Nanobody design against a Bacteroidota toxin

Target, a toxin from Bacteroidota (possibly a single domain of it): MAKIVFTNKAKQDLQQIWNYTYDTWSEKQADKYFEDIIARCNNLEYNFERGKDYSKLIPNLKGVKCNRHIIFYRILAQQVIEIARILHEEMDIENHLIN

Starting nanobody, numbered sequentially along the chain: EVQLVESGGGLVQPGGSLRLSCAASGRTSLIQAMAWFRQAPGQEREFVAGINVKDGSTLYADSVRGRFTNSRDNSKNTLYLQMNSLRAEDTAVYYCAADLYAVTGYYFEPSDFDYWGQGTLVTVSS

The two are predicted to dock like this:
């Protein structure tokens, strides 16, 4: 089983998603969506190999969908899964991944 | 933001007991895991006990298993560490830590936690 870690950018992405959801709907919905994304990230412990291949954009990058967001991750040595970014599916993904 | 405040440290004789508390405030509903770490002088922080806040499952360092009990009161957002059968090697500053992101089901390292309390000193001396 793999350990899940978050980059600072991924944590910032999650904070921004929470803030947007809070402003648009409610605190309850923001907490729920935050928890849904966290649960999907932790589910990668068992199925990290099944993500979509994004290696043409960034080497070793994979992605999985959670509702309207894509969780981008890399498989590091020693069974560590690094959550790199969490971006809305409609964003300019290439631009946001580089920056 | 999450703030953590430990209490309950003190001086105790070998074989004695102490109960540490860690009060959490702020955005506590998003906490995924909490843990106790300890640091003796000249040593690195070491894991003592952890709890998955969502399902209540606990993990203990081998050195404290059977002697320490980690528990949480969700209504008070407070983590407890009941320390029994204390030994001189349990002397350390004990830290409470919290994480909002991943459940680290196999082991906890200091780098896994973004939020830390100030620490409370436990001295076990005859």
């Amino acid at each position: 089983m793999a350990k899940i870690v978050f980059t600072n950018k991924a944590k910032q992405d999650l904070q921004q998603i929470w803030n947007y959801t809070y402003d648009t709907w409610s605190e309850k919905q923001a907490d729920k969506y935050f928890e849904d994304i966290i649960a999907r990230c932790n589910n990668l412990e068992y199925n990290f190999e099944r993500g979509k291949d994004y290696s043409k954009l960034i080497p070793n990058l994979k992605g999985v969908k959670c509702n309207r967001h894509i969780i981008f991750y890399r498989i590091l040595a020693q069974q560590v899964i690094e959550i790199a970014r969490i971006l809305h599916e409609e964003m300019d993904i290439e631009n946001h991944l580089i920056n | 933001e999450v703030q953590l405040v430990e209490s309950g440290g003190g001086l105790v004789q070998p074989g004695g007991s102490l109960r540490l508390s860690c009060a959490a405030s702020g955005r506590t509903s998003l906490i995924q895991a909490m843990a106790w770490f300890r640091q003796a002088p000249g040593q690195e922080r070491e894991f003592v006990a952890g709890i998955n806040v969502k399902d209540g499952s606990t993990l203990y360092a081998d050195s404290v298993r059977g002697r320490f009990t980690n528990s949480r009161d969700n209504s008070k957002n407070t983590l407890y560490l009941q320390m029994n059968s204390l030994r001189a090697e349990d002397t350390a500053v004990y830290y409470c830590a919290a994480d909002l992101y991943a459940v680290t089901g196999y082991y906890f390292e200091p780098s896994d936690f973004d939020y830390w309390g100030q620490g409370t000193l436990v001295t076990v001396s005859s």

All structures and changes in binding described here are computed predictions, not measurements.

Trial 1. The edits L30F, Y101M and Y106K are predicted to underperform the incumbent, the starting design, by a wide margin. Originally, CDR1's Leu30 rests against target Asp31 and Phe34, CDR3's Tyr106 against target Met1, and CDR3's Tyr101 against target Phe6, Lys11, Leu14, Phe34 and Ile38. The variant has no reliable pose. Losing a ring from that broad, mostly hydrophobic patch is a plausible cause, though the edits cannot be separated.

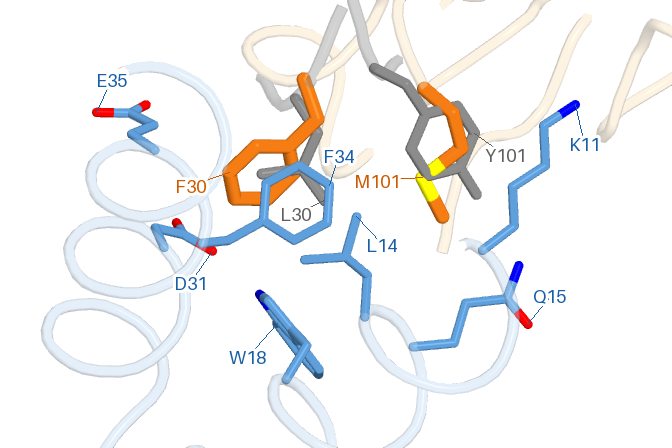
Y101M and L30F near target Lys11, Leu14, Asp31 and Phe34, with old side chains gray, new ones orange and target residues blue. Here and below, any dashes link polar atoms that lie close in one sampled model; the text counts only contacts that most of the models share.

Trial 2. Introducing S29R, Y101W and D112A lowers the binder's predicted affinity. In the incumbent, CDR1's Ser29 hydrogen-bonds to target Asp31, and CDR3's Asp112 forms a salt bridge with target Lys3. Alanine cannot make that bridge, and tryptophan may be too large for the patch Tyr101 occupies. Both explanations are tentative, since the variant cannot be placed with confidence.

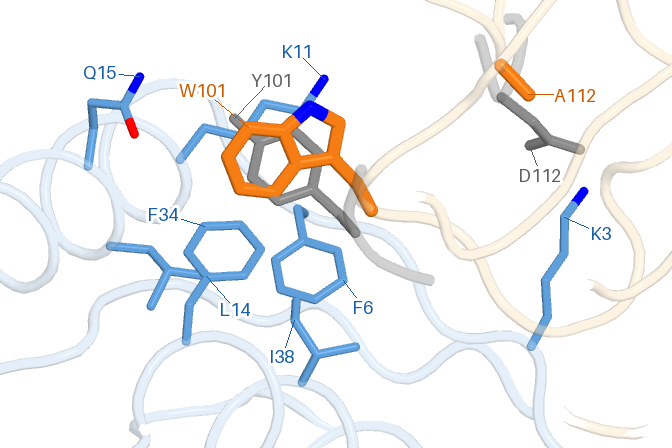
Y101W and D112A with target Lys3, Phe6, Leu14, Phe34 and Ile38.

Trial 3. In terms of binding the target, R27K and A33S are expected to make the binder superior to the incumbent. In CDR1, Arg27 only grazes target Trp18, whereas Lys27 forms salt bridges with target Glu27 and Asp31. Both residues are positive, so lysine's advantage presumably lies in where it places the charge. Binder position 33 makes no lasting contact before or after, and its contribution is unknown. Both edits carry forward.

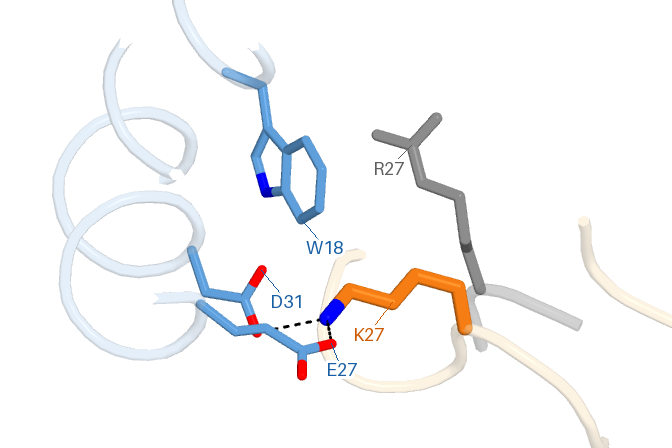
R27K with target Trp18, Glu27 and Asp31.

Trial 4. The pair L30I and L100I falls far below the incumbent in predicted binding. Binder Leu30 lies against target Asp31, Phe34 and Glu35, and CDR3's Leu100 also meets Phe34. No dependable pose emerges for the variant. Isoleucine is similarly hydrophobic but branches nearer the backbone, which suggests that shape matters at one or both positions.

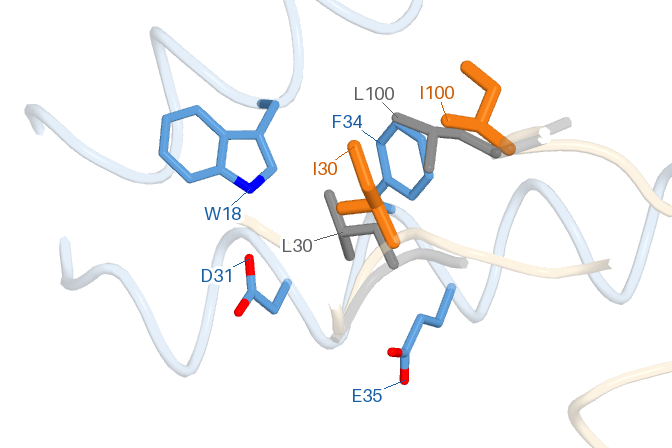
L30I and L100I laid onto the incumbent's pose, with target Asp31, Phe34 and Glu35.

Trial 5. Introducing K27Y, T104R and Y106D sharply decreases predicted affinity. Tyrosine cannot reproduce the salt bridges of binder Lys27. In CDR3, the other edits replace Thr104, which touches target Glu45, and Tyr106, which touches target Met1. Although arginine beside a glutamate looks attractive, the variant's placement is too uncertain to show any such pairing. The incumbent stays.

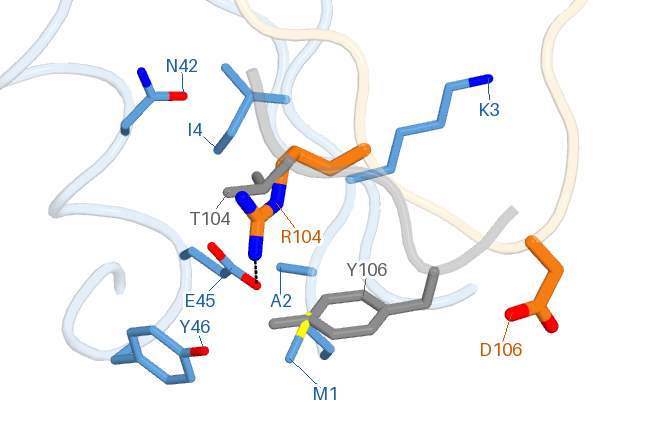
T104R and Y106D with target Met1, Lys3, Asn42 and Glu45.

Trial 6. S29H, T104F and Y107D are expected to make the binder inferior to the incumbent. Binder His29 keeps the hydrogen bond to target Asp31 and adds packing there. In CDR3, Phe104 contacts target Met1 in place of Glu45, and Asp107 scarcely reaches target Lys3, which Tyr107 lay against. The CDR3 changes seem the likelier cost, because the CDR1 contact survives.

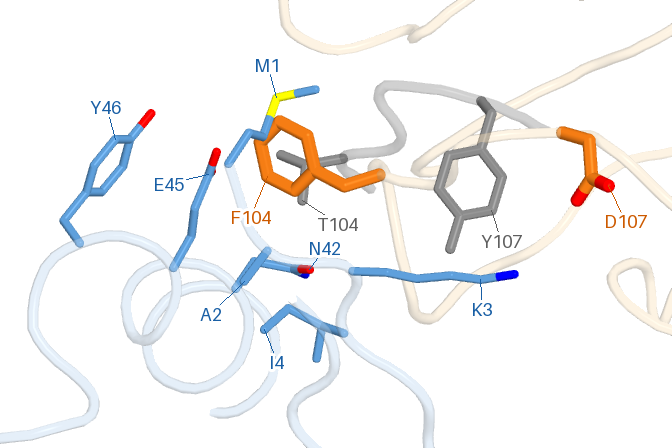
T104F and Y107D with target Met1, Lys3 and Glu45.

Trial 7. Y107N with D112E underperforms the incumbent in the prediction. Both edits alter the binder's hold on target Lys3, where Tyr107 supplies packing and Asp112 a salt bridge. Asparagine offers less surface to the lysine's hydrocarbon stem, while glutamate keeps the charge on a longer arm. Without a trustworthy pose, the cause remains open.

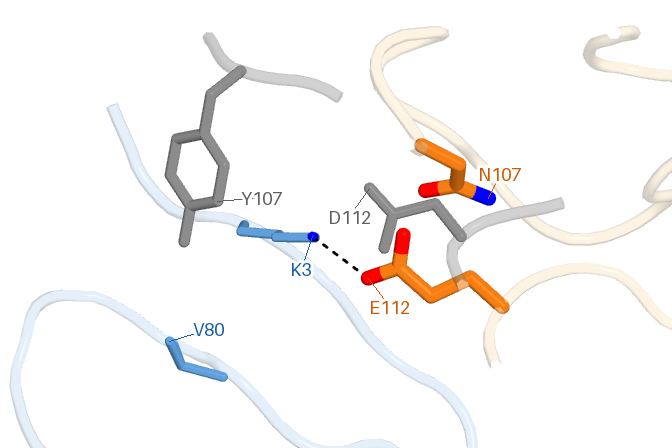
D112E and Y107N with target Lys3 and Val80.

Trial 8. Introducing L30R and T104S greatly reduces predicted affinity. Arginine might seem suited to target Asp31 and Glu35, but the leucine it replaces also covers target Phe34. Serine keeps the hydroxyl of binder Thr104 and drops its methyl group near target Glu45. Lost nonpolar packing could explain the result, although the variant's binding mode is unresolved.

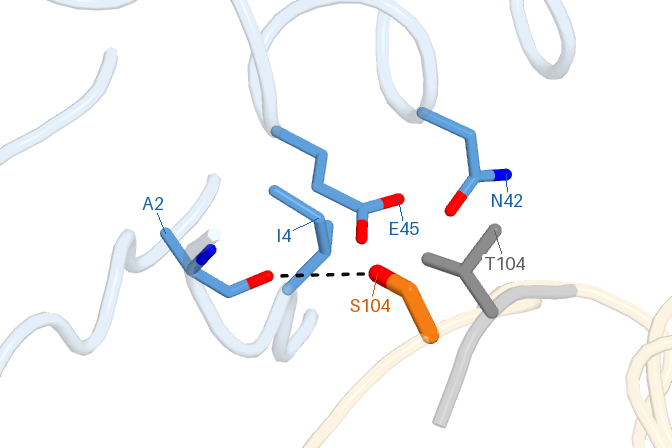
T104S with target Ile4, Asn42 and Glu45.

Trial 9. Y106V and D112Y are predicted to leave the binder far inferior to the incumbent. Valine replaces the ring that lies against target Met1, and tyrosine removes the negative charge paired with target Lys3. No convincing pose results. As in trial 2, neutralizing binder position 112 accompanies a loss, though again alongside another change.

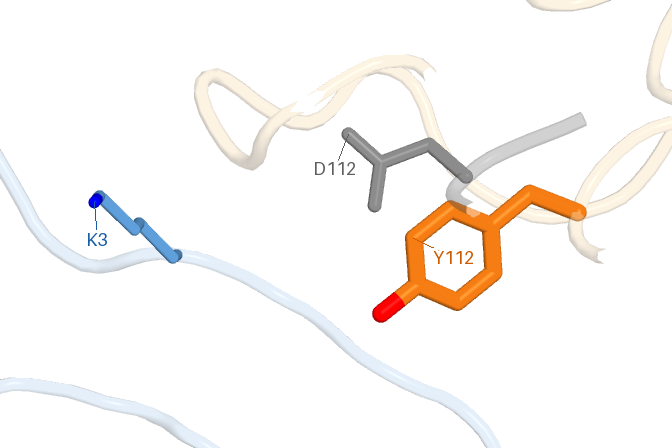
D112Y with target Lys3.

Trial 10. The combination of A102G and Y106G outperforms the incumbent by a large predicted margin. Binder Ala102 brushes target Ile4, Phe6 and Asn42, while Gly102 brushes only Asn42. Position 106 gives up most of its contact with target Met1, and binder Tyr101 loses target Phe34. The gains are backbone hydrogen bonds, from binder Thr104 and Tyr107 to Lys3 on the target's strand, and from binder Gly105 to helical Glu45. Glycine's small size and conformational freedom probably let CDR3 settle closer, which lysine, aspartate or valine at 106 might not allow. Neither glycine is tested alone, and both carry forward.

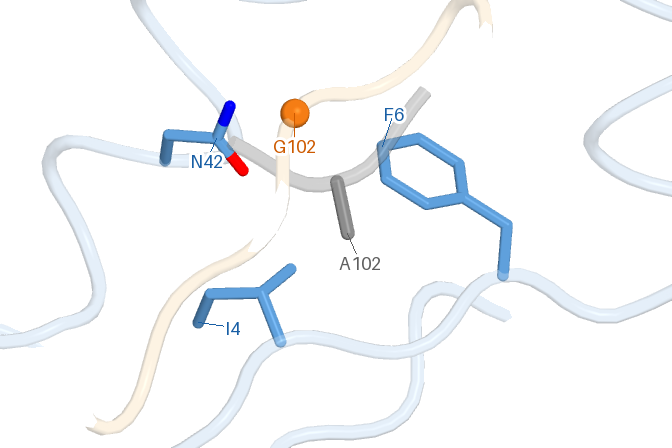
A102G with target Ile4, Phe6 and Asn42.

Trial 11. Introducing Q32S, D99T and P110E increases predicted affinity. CDR1's Gln32 has only a marginal contact with target Glu35, and Ser32 has no persistent one. Neither do CDR3 positions 99 and 110, before or after. The contacts do not explain this gain, which may come from loop shape or overall charge. All three edits join the incumbent.

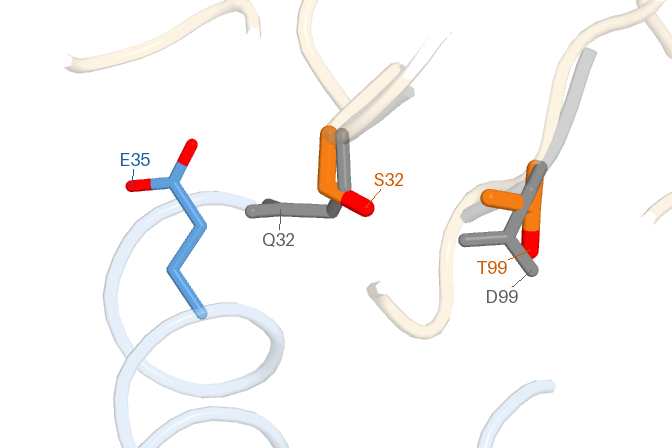
Q32S and D99T with target Glu35.

Trial 12. G102Y and T104Q are expected to make the binder much weaker than the incumbent. Binder Thr104 bonds through its backbone to target Lys3, hydrogen-bonds to the backbone of Ile4, and nestles against Ile4, Asn42 and Glu45. Gln104 makes only a hydrogen bond to Glu45. Binder Tyr102 now packs against target Asn42, Tyr101 regains target Phe34, and Glu109 forms a salt bridge with target Lys3. However, the backbone bonds from binder Tyr101, Gly105 and Tyr107 to target Asn42, Glu45 and Lys3, respectively, disappear. The added bulk apparently displaces the loop, costing more than the new contacts return.

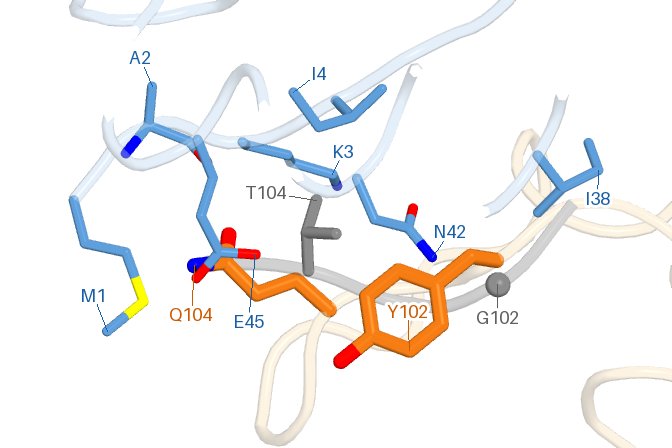
T104Q and G102Y with target Lys3, Ile4, Asn42 and Glu45.

Trial 13. K27R with D114W trails the incumbent badly in predicted binding. The first edit restores arginine where binder Lys27 packs against target Trp18 and bridges Glu27 and Asp31. The second removes the salt bridge between CDR3's Asp114 and target Lys11. The variant cannot be positioned reliably. Because the starting design accommodates Arg27, D114W is the stronger suspect, though both may contribute.

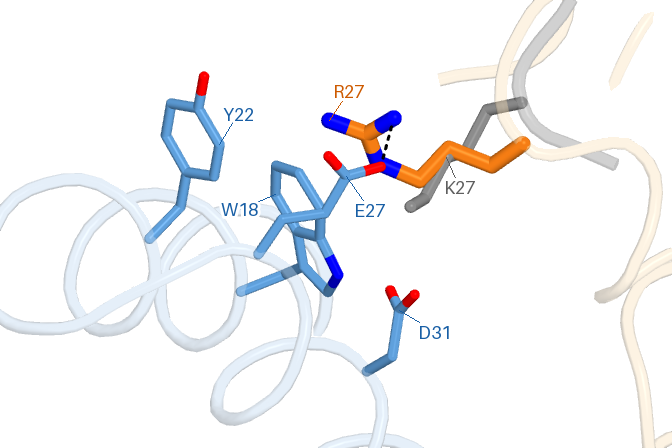
K27R with target Trp18, Glu27 and Asp31.

Trial 14. Introducing Y107D and D112E decreases predicted affinity. Binder Asp107 retains the backbone bond to target Lys3 and exchanges tyrosine's packing for a salt bridge. Glu112 keeps the existing bridge and adds packing on the same lysine. The contacts look favorable and do not readily explain the loss. Perhaps a second acid on one lysine is worth less than the ring, which would also fit trials 6 and 7, where Tyr107 is likewise replaced.

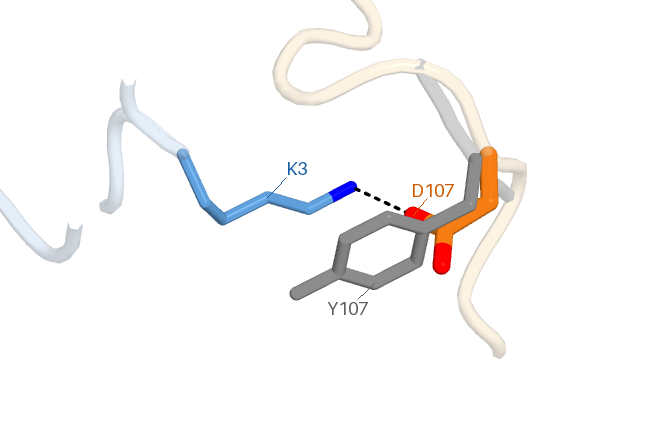
Y107D with target Lys3.

Trial 15. L30D and D114Y are predicted to make the binder far inferior to the incumbent, and no credible pose is found. Aspartate brings a negative charge to where binder Leu30 meets target Asp31, Phe34 and Glu35, inviting repulsion and sacrificing hydrophobic surface. Tyrosine at 114, like tryptophan, cannot form the salt bridge with target Lys11. Either change could account for the drop.

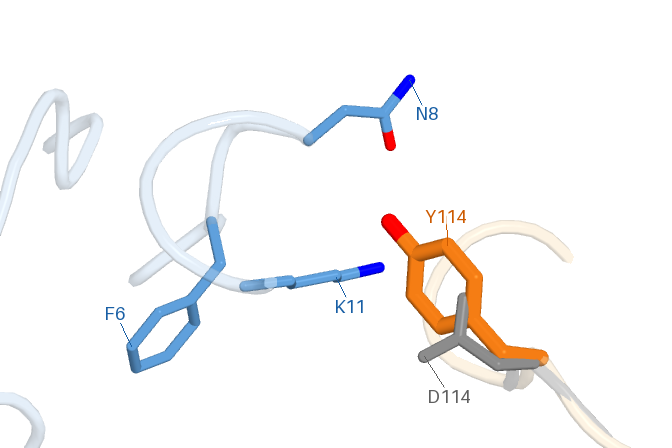
D114Y laid onto the incumbent's pose, with target Phe6, Asn8 and Lys11.

Trial 16. Y101F with G105D underperforms the incumbent by a wide predicted margin. Binder Phe101 keeps tyrosine's packing against target Phe6, Lys11, Leu14 and Ile38 and adds Phe34, but lacks the backbone bond to Asn42. Where Gly105 bonded to target Glu45, Asp105 sets one negative charge beside another. Binder Thr104 and Tyr107 lose their backbone bonds to target Lys3, and Thr104 its packing against Asn42. Repulsion that dislodges the loop is a likely explanation, although Y101F is not cleared.

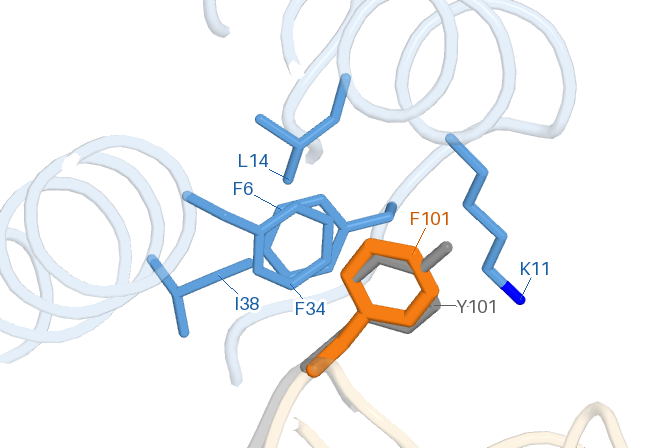
Y101F with target Phe6, Lys11, Leu14, Phe34 and Ile38.

The best design overall comes from trial 11 and carries R27K, Q32S, A33S, D99T, A102G, Y106G and P110E. It has a confidently modelled interface and is predicted to bind far better than the starting nanobody.

Final sequence: EVQLVESGGGLVQPGGSLRLSCAASGKTSLISSMAWFRQAPGQEREFVAGINVKDGSTLYADSVRGRFTNSRDNSKNTLYLQMNSLRAEDTAVYYCAATLYGVTGGYFEESDFDYWGQGTLVTVSS

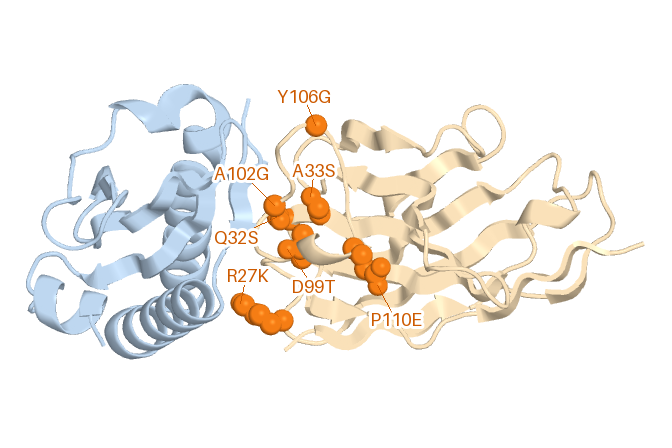
The final complex, with the target pale blue, the binder pale orange and side chains that differ from the start as orange spheres.

For this target, the predictions favor a compact CDR3 whose backbone can hydrogen-bond to target Lys3, Asn42 and Glu45. That means glycine at binder positions 102, 105 and 106, and threonine at 104, where it also engages target Ile4. The target's hydrophobic patch is best served by binder Tyr101 over Phe6, Leu14 and Ile38, with Leu30 and Leu100 against Phe34.

Around this core, they favor complementary charges. Binder Lys27 pairs with target Glu27 and Asp31, and CDR2's Lys54, which is never varied, with target Glu35. Binder Asp112 and Asp114 meet target Lys3 and Lys11. Binder Ser29 adds a hydrogen bond to target Asp31, and Tyr107 and Glu109 lie against target Lys3.

The predictions disfavor bulk at binder positions 102 and 104, acids at 30 or 105 beside the target's own acids, loss of the negative charge at 112 or 114, and replacement of Tyr107. Even conservative swaps at Leu30, Leu100 and Tyr101 deserve caution. Since every trial combines edits, each of these preferences is an inference from the combinations tested.